Fitting a helical minibinder to a DUF3140 domain

A surface that mixes charged and oily side chains poses a double problem: a binder must cover the nonpolar groups while giving nearby charges a partner or access to water. The target here, a DUF3140 domain-containing protein from Micromonosporaceae, offers such a surface, formed mainly by two helical stretches rich in acidic residues. All structures and binding effects described here are computed, not measured.

Target sequence: MARTTTEVDVLWQEFHTMVNMTSAQLRDWLAANPTVRGQEAPGVAREEPEGDLESMGWRVVSILGKRKTDLTTDDKQLMELVIGILQDRLANRPQAGQPADDDWRREVMLLGHDPLRAS

Starting design, a 78-residue minibinder: DDEEIEEIEEAIEQVKQEIEELKRRFIRAAIKLEEAARQGPGSPSYNRARYEYNKARRKFRRALLILKFLLKKKKKLQ

Folding the sequences together gives this model.
């Protein structure tokens, strides 16, 4: 029990280190920046095993509004996935000014990471 | 109480053992990433090695944080 409770505390802290937007900020951003349907899929085909980033972003909005004690097993699994995706994207940012950098910025924003708030 | 402290101490010993294995995996993944870098960014072998490196790093750092939190919990109960 002590270890399980501690693992949740650590997961929560890691999640909020990576996800630096509030629930309201992410919700407002997602509503203002919907995916353009059917015309332009992201060029990064391999990210799809981790699911639709936009739908994951809406689930992040839900998680950010919860108390730590109310997290479900599914919530924790999503938090793990989001942390992993964000760590990978942040370590591998495309060169500024490239179209891929625009895609990169959208991808991290979809999951609640605003690169202008982090160094 | 005494039961809670004993549970925390058991968890500390478990995670210390896991940290040693996670450290070895992290170092091994870092070496493999360096080797794969010779094939250039974007290659399949580099992308795979990068994924494994990030995963191993995250697991190792998380275990260190778990140990830190367990030690803080033990101190508060003493």

The binder meets the site with two helices. Each candidate makes one or more replacements in the working design, the best binder so far, and is compared with it.

1. What does A11→D do? Binder A11, on the first helix, only grazes target R3. Prediction: the calculation is indifferent, and the working design stays as it is. The aspartate lies against R3 and hydrogen-bonds to its backbone, but binder E7 loses close contact with target M1 and A2, and binder R50 loses a hydrogen bond to target N92. Gains and losses may simply cancel.

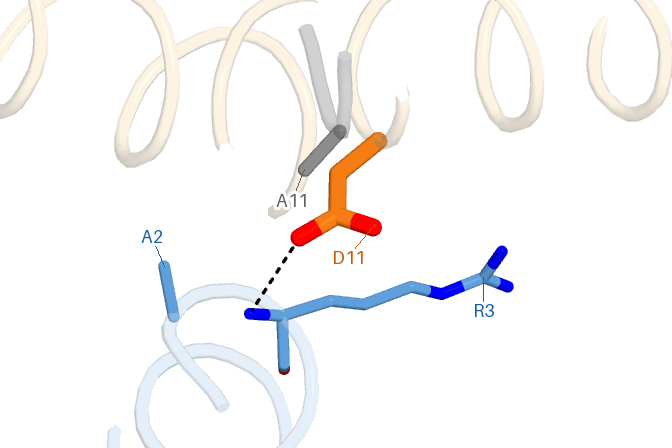
A11→D beside target A2 and R3, with the old side chain gray, the new one orange and target residues blue, as in all the close-ups. These views use one predicted model apiece and draw its polar contacts as dashes; a bond that most other predictions lack is treated as absent in the text.

2. How does I66→Q/K73→G fare? On the binder's second helix, I66 rests against target E7 and V10, while K73 hydrogen-bonds to target T6 and forms a salt bridge with D9. Prediction: the pair is disfavored by the calculation, which finds no reliable binding arrangement. Making a nonpolar contact polar could hurt, as could swapping lysine for helix-weakening glycine, and the effects cannot be separated.

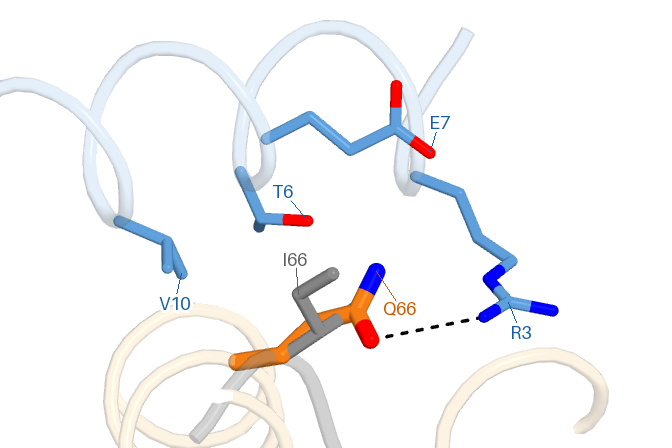
I66→Q with target R3, T6, E7 and V10.

3. What follows from E18→N? Binder E18, on the first helix, forms a salt bridge with target R3. Prediction: the calculation disfavors it, and the binder's placement becomes uncertain. Asparagine is shorter and uncharged, so it probably makes a poorer partner for the arginine.

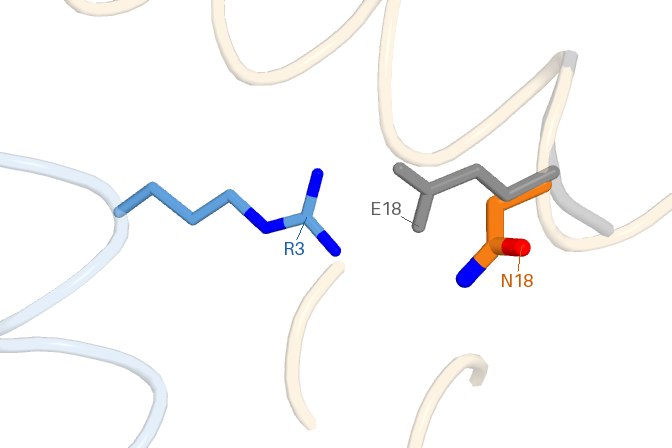
E18→N near target R3, with the variant laid onto the earlier design's pose.

4. What about E18→Q/N54→D? Binder E18 pairs with target R3, and N54, on the second helix, hydrogen-bonds to target D88. Prediction: this candidate is disfavored, with no dependable pose. Glutamine keeps glutamate's length but drops its charge, while aspartate would bring a negative charge up to D88. Either could be responsible.

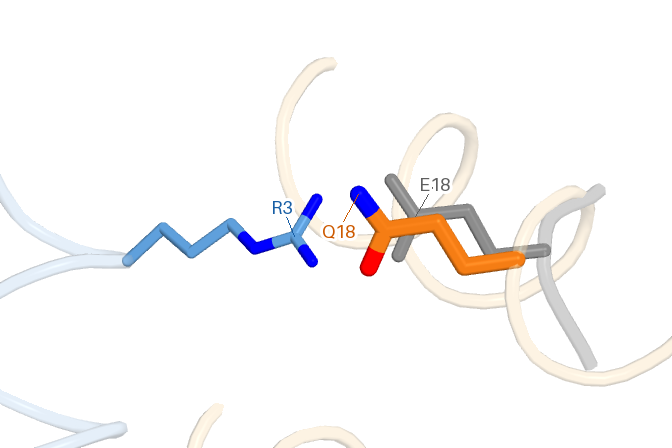
E18→Q near target R3, overlaid on the earlier design's pose.

5. Where does E7→L/L70→V lead? Binder E7 touches target M1 and A2 and hydrogen-bonds to the M1 backbone. Binder L70, on the second helix, leans on target T6. Prediction: the combination is disfavored by the calculation and cannot be placed with confidence. A leucine side chain cannot make that hydrogen bond, and valine has less reach than leucine, so both may contribute.

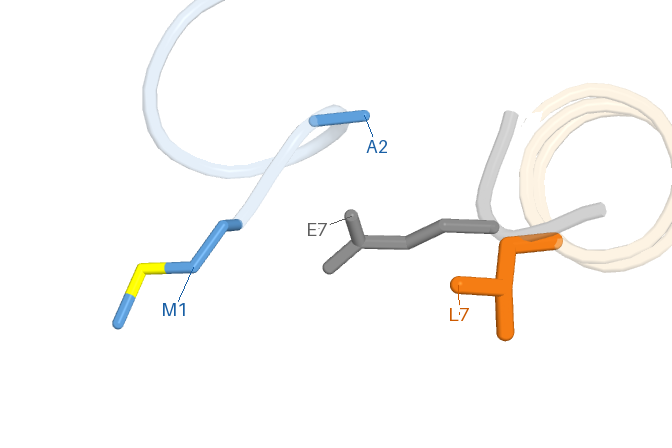
E7→L by target M1 and A2, superimposed on the earlier design's pose.

6. How does R58→E/F69→I compare? Both sit on the second helix, where R58 brushes target I83, G84 and Q87, and F69 covers target T6, D9, V10 and Q13. Prediction: the calculation disfavors the pair and settles on no clear pose. A glutamate near target E80 may be repelled, and isoleucine, branched next to the backbone, may fit poorly. Neither is tested alone.

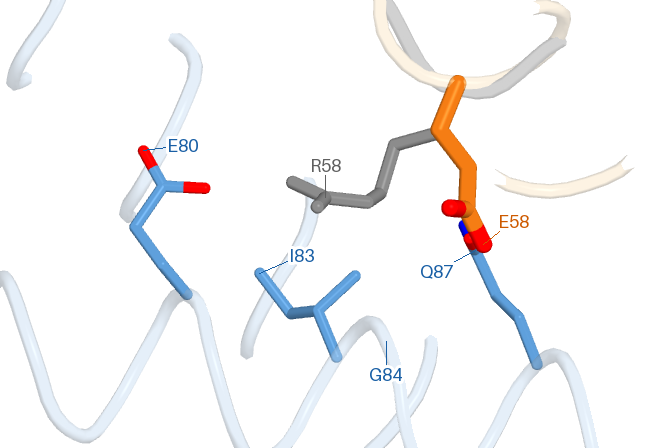
R58→E with target E80, I83, G84 and Q87, laid onto the earlier design's pose.

7. What is the effect of L70→N? Binder L70 makes its contact with target T6. Prediction: asparagine is disfavored, and the modelled pose is unreliable. It resembles leucine in outline but is polar, which suggests that this spot prefers a hydrocarbon surface.

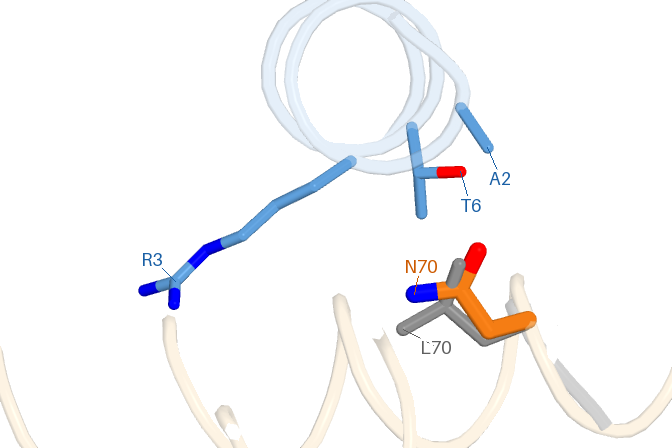
L70→N near target A2, R3 and T6, overlaid on the earlier design's pose.

8. What happens with Y51→F/I66→V? Binder Y51, on the second helix, has no consistent target contact, and I66 lies against target E7 and V10. Prediction: the pair is favored by the calculation and becomes the working design. F51 meets target P49, E50 and L81, while V66 keeps isoleucine's contacts. Binder R58 gains a hydrogen bond to the backbone of target E80, although binder R50 loses its bond to target N92 and nears the like-charged R89. Shedding a hydroxyl may let the ring settle against the target, but the gain cannot be assigned to either replacement alone.

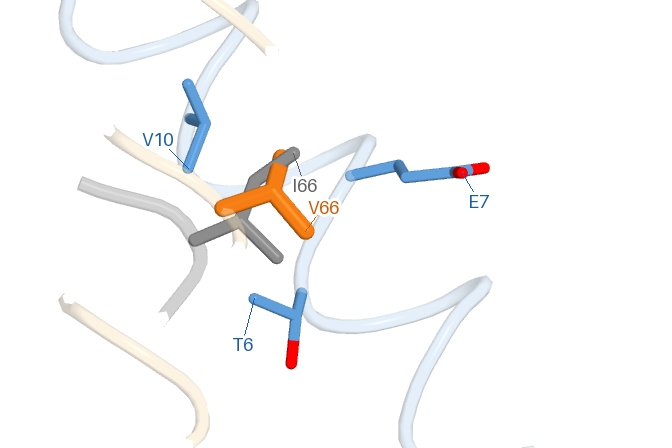
I66→V against target T6, E7 and V10.

9. What does E18→K bring? Binder E18 still holds its salt bridge to target R3. Prediction: lysine is strongly disfavored, leaving no trustworthy pose. Charge reversal would turn attraction into repulsion. Together with the asparagine and glutamine candidates, this points to a preference for negative charge here.

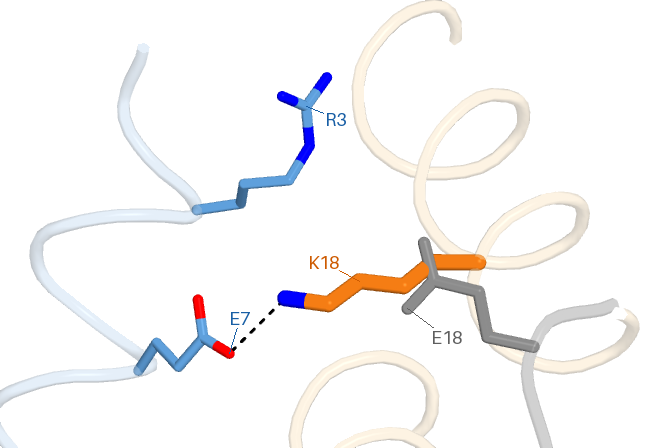
E18→K with target R3 and E7.

10. How is L65→F received? Binder L65, on the second helix, sits against target V10 and E14. Prediction: the calculation disfavors it by a wide margin and cannot position the binder reliably. Both side chains are nonpolar, so shape is the likelier cause: a broad, rigid ring may not fit where leucine does.

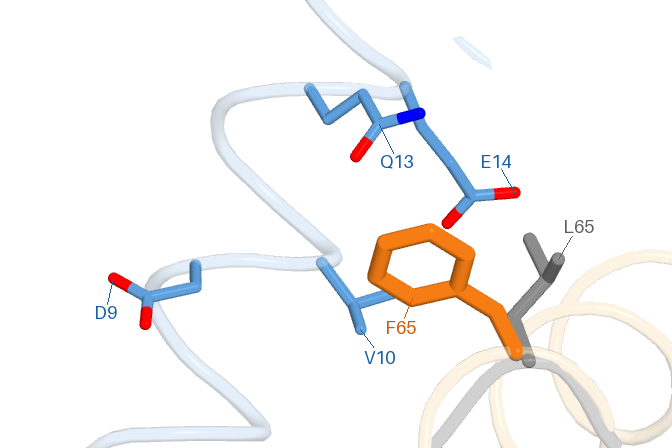
L65→F beside target D9, V10, Q13 and E14, laid onto the earlier design's pose.

11. What comes of V66→A? Binder V66 contacts target E7 and V10. Prediction: alanine is heavily disfavored, and the pose is in doubt. Isoleucine and valine both reach these residues, whereas a lone methyl group probably leaves a gap.

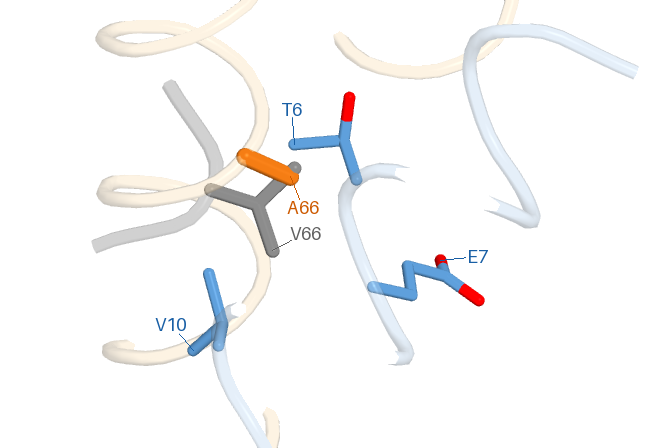
V66→A with target T6, E7 and V10.

12. What does the calculation make of K73→W? In the working design, binder K73 hydrogen-bonds to target T6. Prediction: the replacement is strongly disfavored, and no convincing arrangement emerges. Tryptophan trades a flexible, charged side chain for a bulky ring, which may both lose the bond and crowd the target helix.

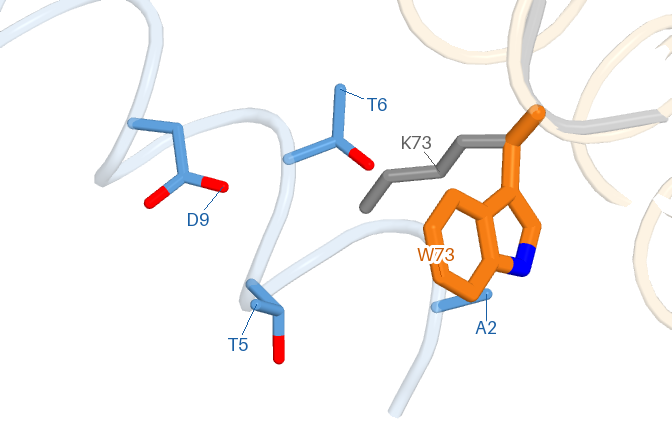
K73→W near target A2, T5, T6 and D9, superimposed on the earlier design's pose.

13. How does L70→V do on its own? Binder L70 rests on target T6. Prediction: valine is disfavored by the calculation. It only skims target R3 and T6. Elsewhere, binder F51 moves from target P49 and E50 toward G84, and binder E18 approaches the like-charged target E7. With asparagine also disfavored, position 70 seems to need reach as well as nonpolar character.

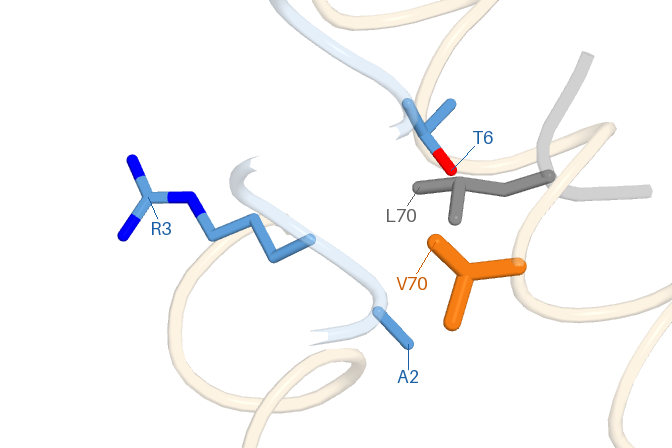
L70→V beside target A2, R3 and T6.

14. Does N47→T matter? Binder N47, on the second helix, has only a glancing contact with target P49. Prediction: the calculation disfavors threonine. It makes no lasting target contact, binder F51 loses target P49 and E50, and binder E18 again nears target E7. A small shift in the pose may be involved, but the contacts offer no clear explanation.

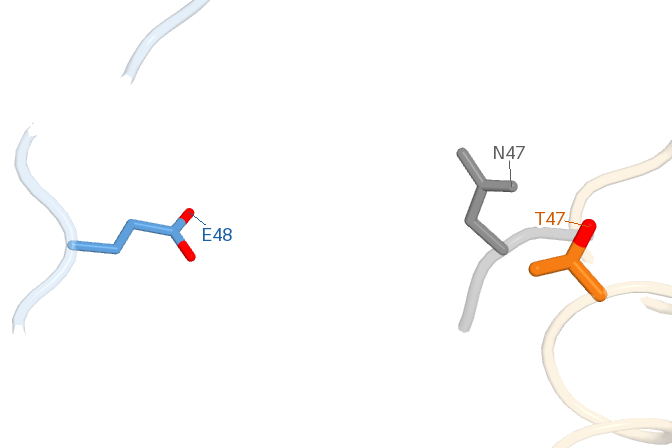
N47→T with target E48.

15. What results from F51→N/L65→A? Binder F51 touches target P49, E50 and L81, and L65 touches target V10 and E14. Prediction: this candidate is sharply disfavored and has no well-defined pose. It removes nonpolar bulk at two separate parts of the interface, and the share of each is unknown.

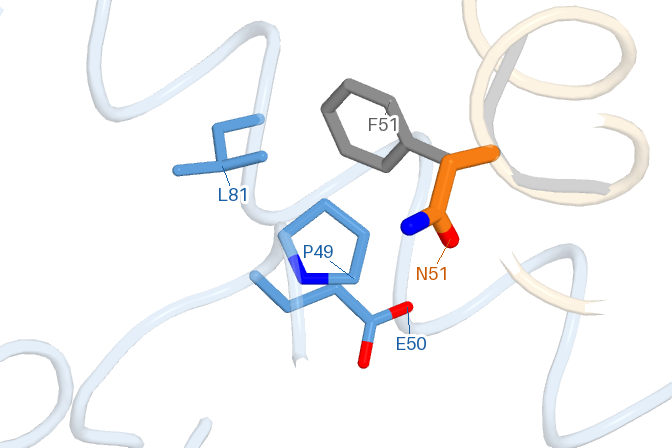
F51→N near target P49, E50 and L81, overlaid on the earlier design's pose.

16. How does R57→Y/V66→A turn out? Binder R57, on the second helix, lightly touches target Q87 and D88, while V66 meets target E7 and V10. Prediction: the calculation strongly disfavors the pair, and the placement is unreliable. V66→A alone gives a similar result, so tyrosine offers no evident rescue, and its own effect stays unknown.

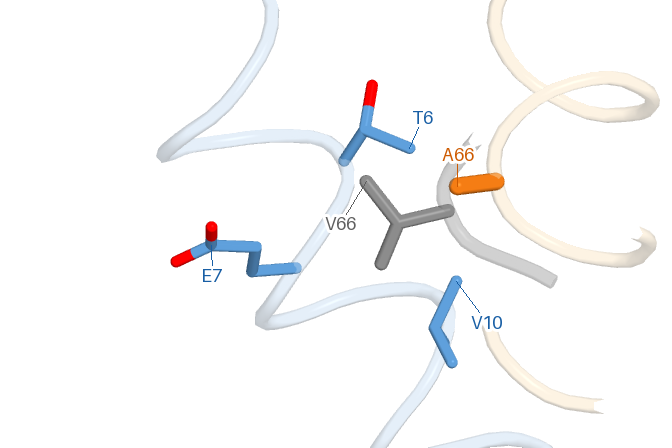
V66→A among target T6, E7 and V10.

17. What changes with F69→L? In the working design, binder F69 lies against target T6 and V10. Prediction: leucine is strongly favored by the calculation, and this candidate becomes the working design. L69 keeps only the T6 contact. However, binder Q14 now meets target R3, F51 moves from target P49 and E50 onto G84 and I85, and R50 leaves the like-charged target R89. The smaller side chain may let the whole binder seat better, though similar shifts at F51 and R50 accompany the disfavored L70→V, so they cannot be the full explanation. The earlier isoleucine here came with R58→E and gives no clean comparison.

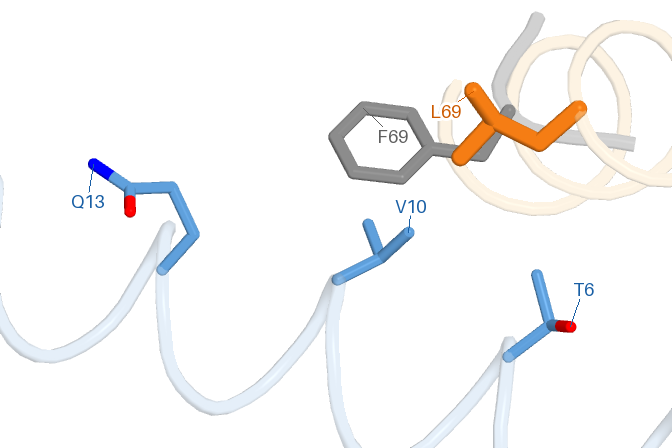
F69→L with target T6, V10 and Q13.

18. And K59→Y? Binder K59, on the second helix, lies alongside target E80. Prediction: tyrosine is disfavored, so the working design stands. The ring still touches E80, but it lacks lysine's positive charge, which probably suits this acidic neighborhood even without a direct salt bridge.

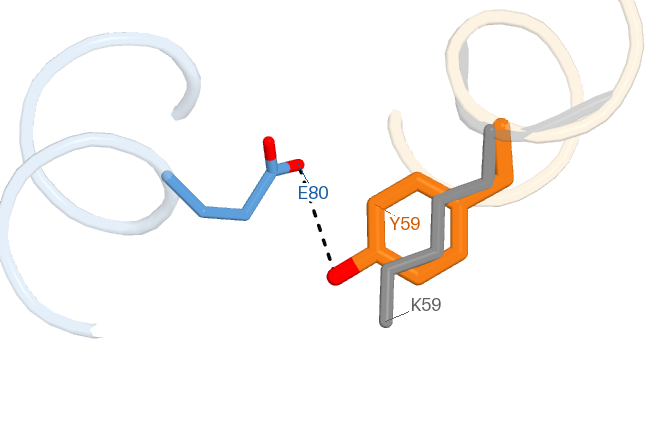
K59→Y beside target E80.

The best design overall is candidate 17, carrying Y51→F/I66→V/F69→L. The calculation favors it strongly over the start and models its interface with confidence.

Final sequence: DDEEIEEIEEAIEQVKQEIEELKRRFIRAAIKLEEAARQGPGSPSYNRARFEYNKARRKFRRALLVLKLLLKKKKKLQ

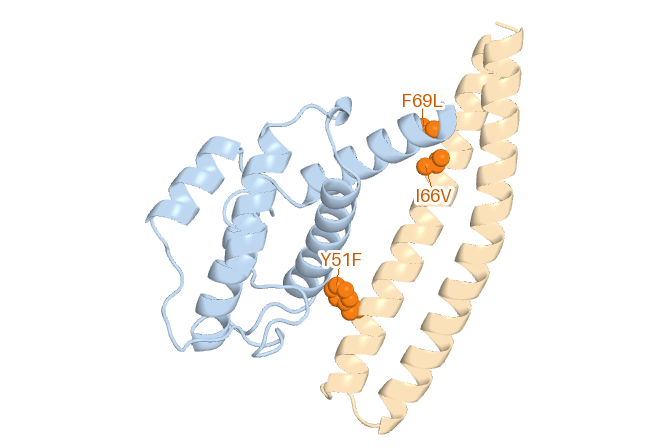
The whole final complex, with the target pale blue, the binder pale orange and side chains that differ from the start as orange spheres.

What does this target want from a binder? The predictions favor medium-sized nonpolar side chains along its T6 and V10 face: binder L65, V66 and L69, with L70 reaching toward target A2. Size appears to matter in both directions, since leucine is preferred to phenylalanine at 65 and 69, while shortening 66 to alanine or 70 to valine is disfavored. Binder F51 covers target G84, I85 and D88, though its own contribution is never isolated.

Around these contacts, the predictions favor complementary charge. Binder E18 pairs with target R3, and K59 lies by target E80. The final model also has salt bridges from binder R50 to target D88, R58 to E80, and R62 to E14 and E80, none tested by a single replacement. Hydrogen bonds join binder E7 to the backbone of target M1 and A2, and binder K73 to target T6. The changes to avoid, by these predictions, are a neutral or positive residue at binder position 18, asparagine at 70, threonine at 47, and aromatic rings in place of the lysines at 59 and 73.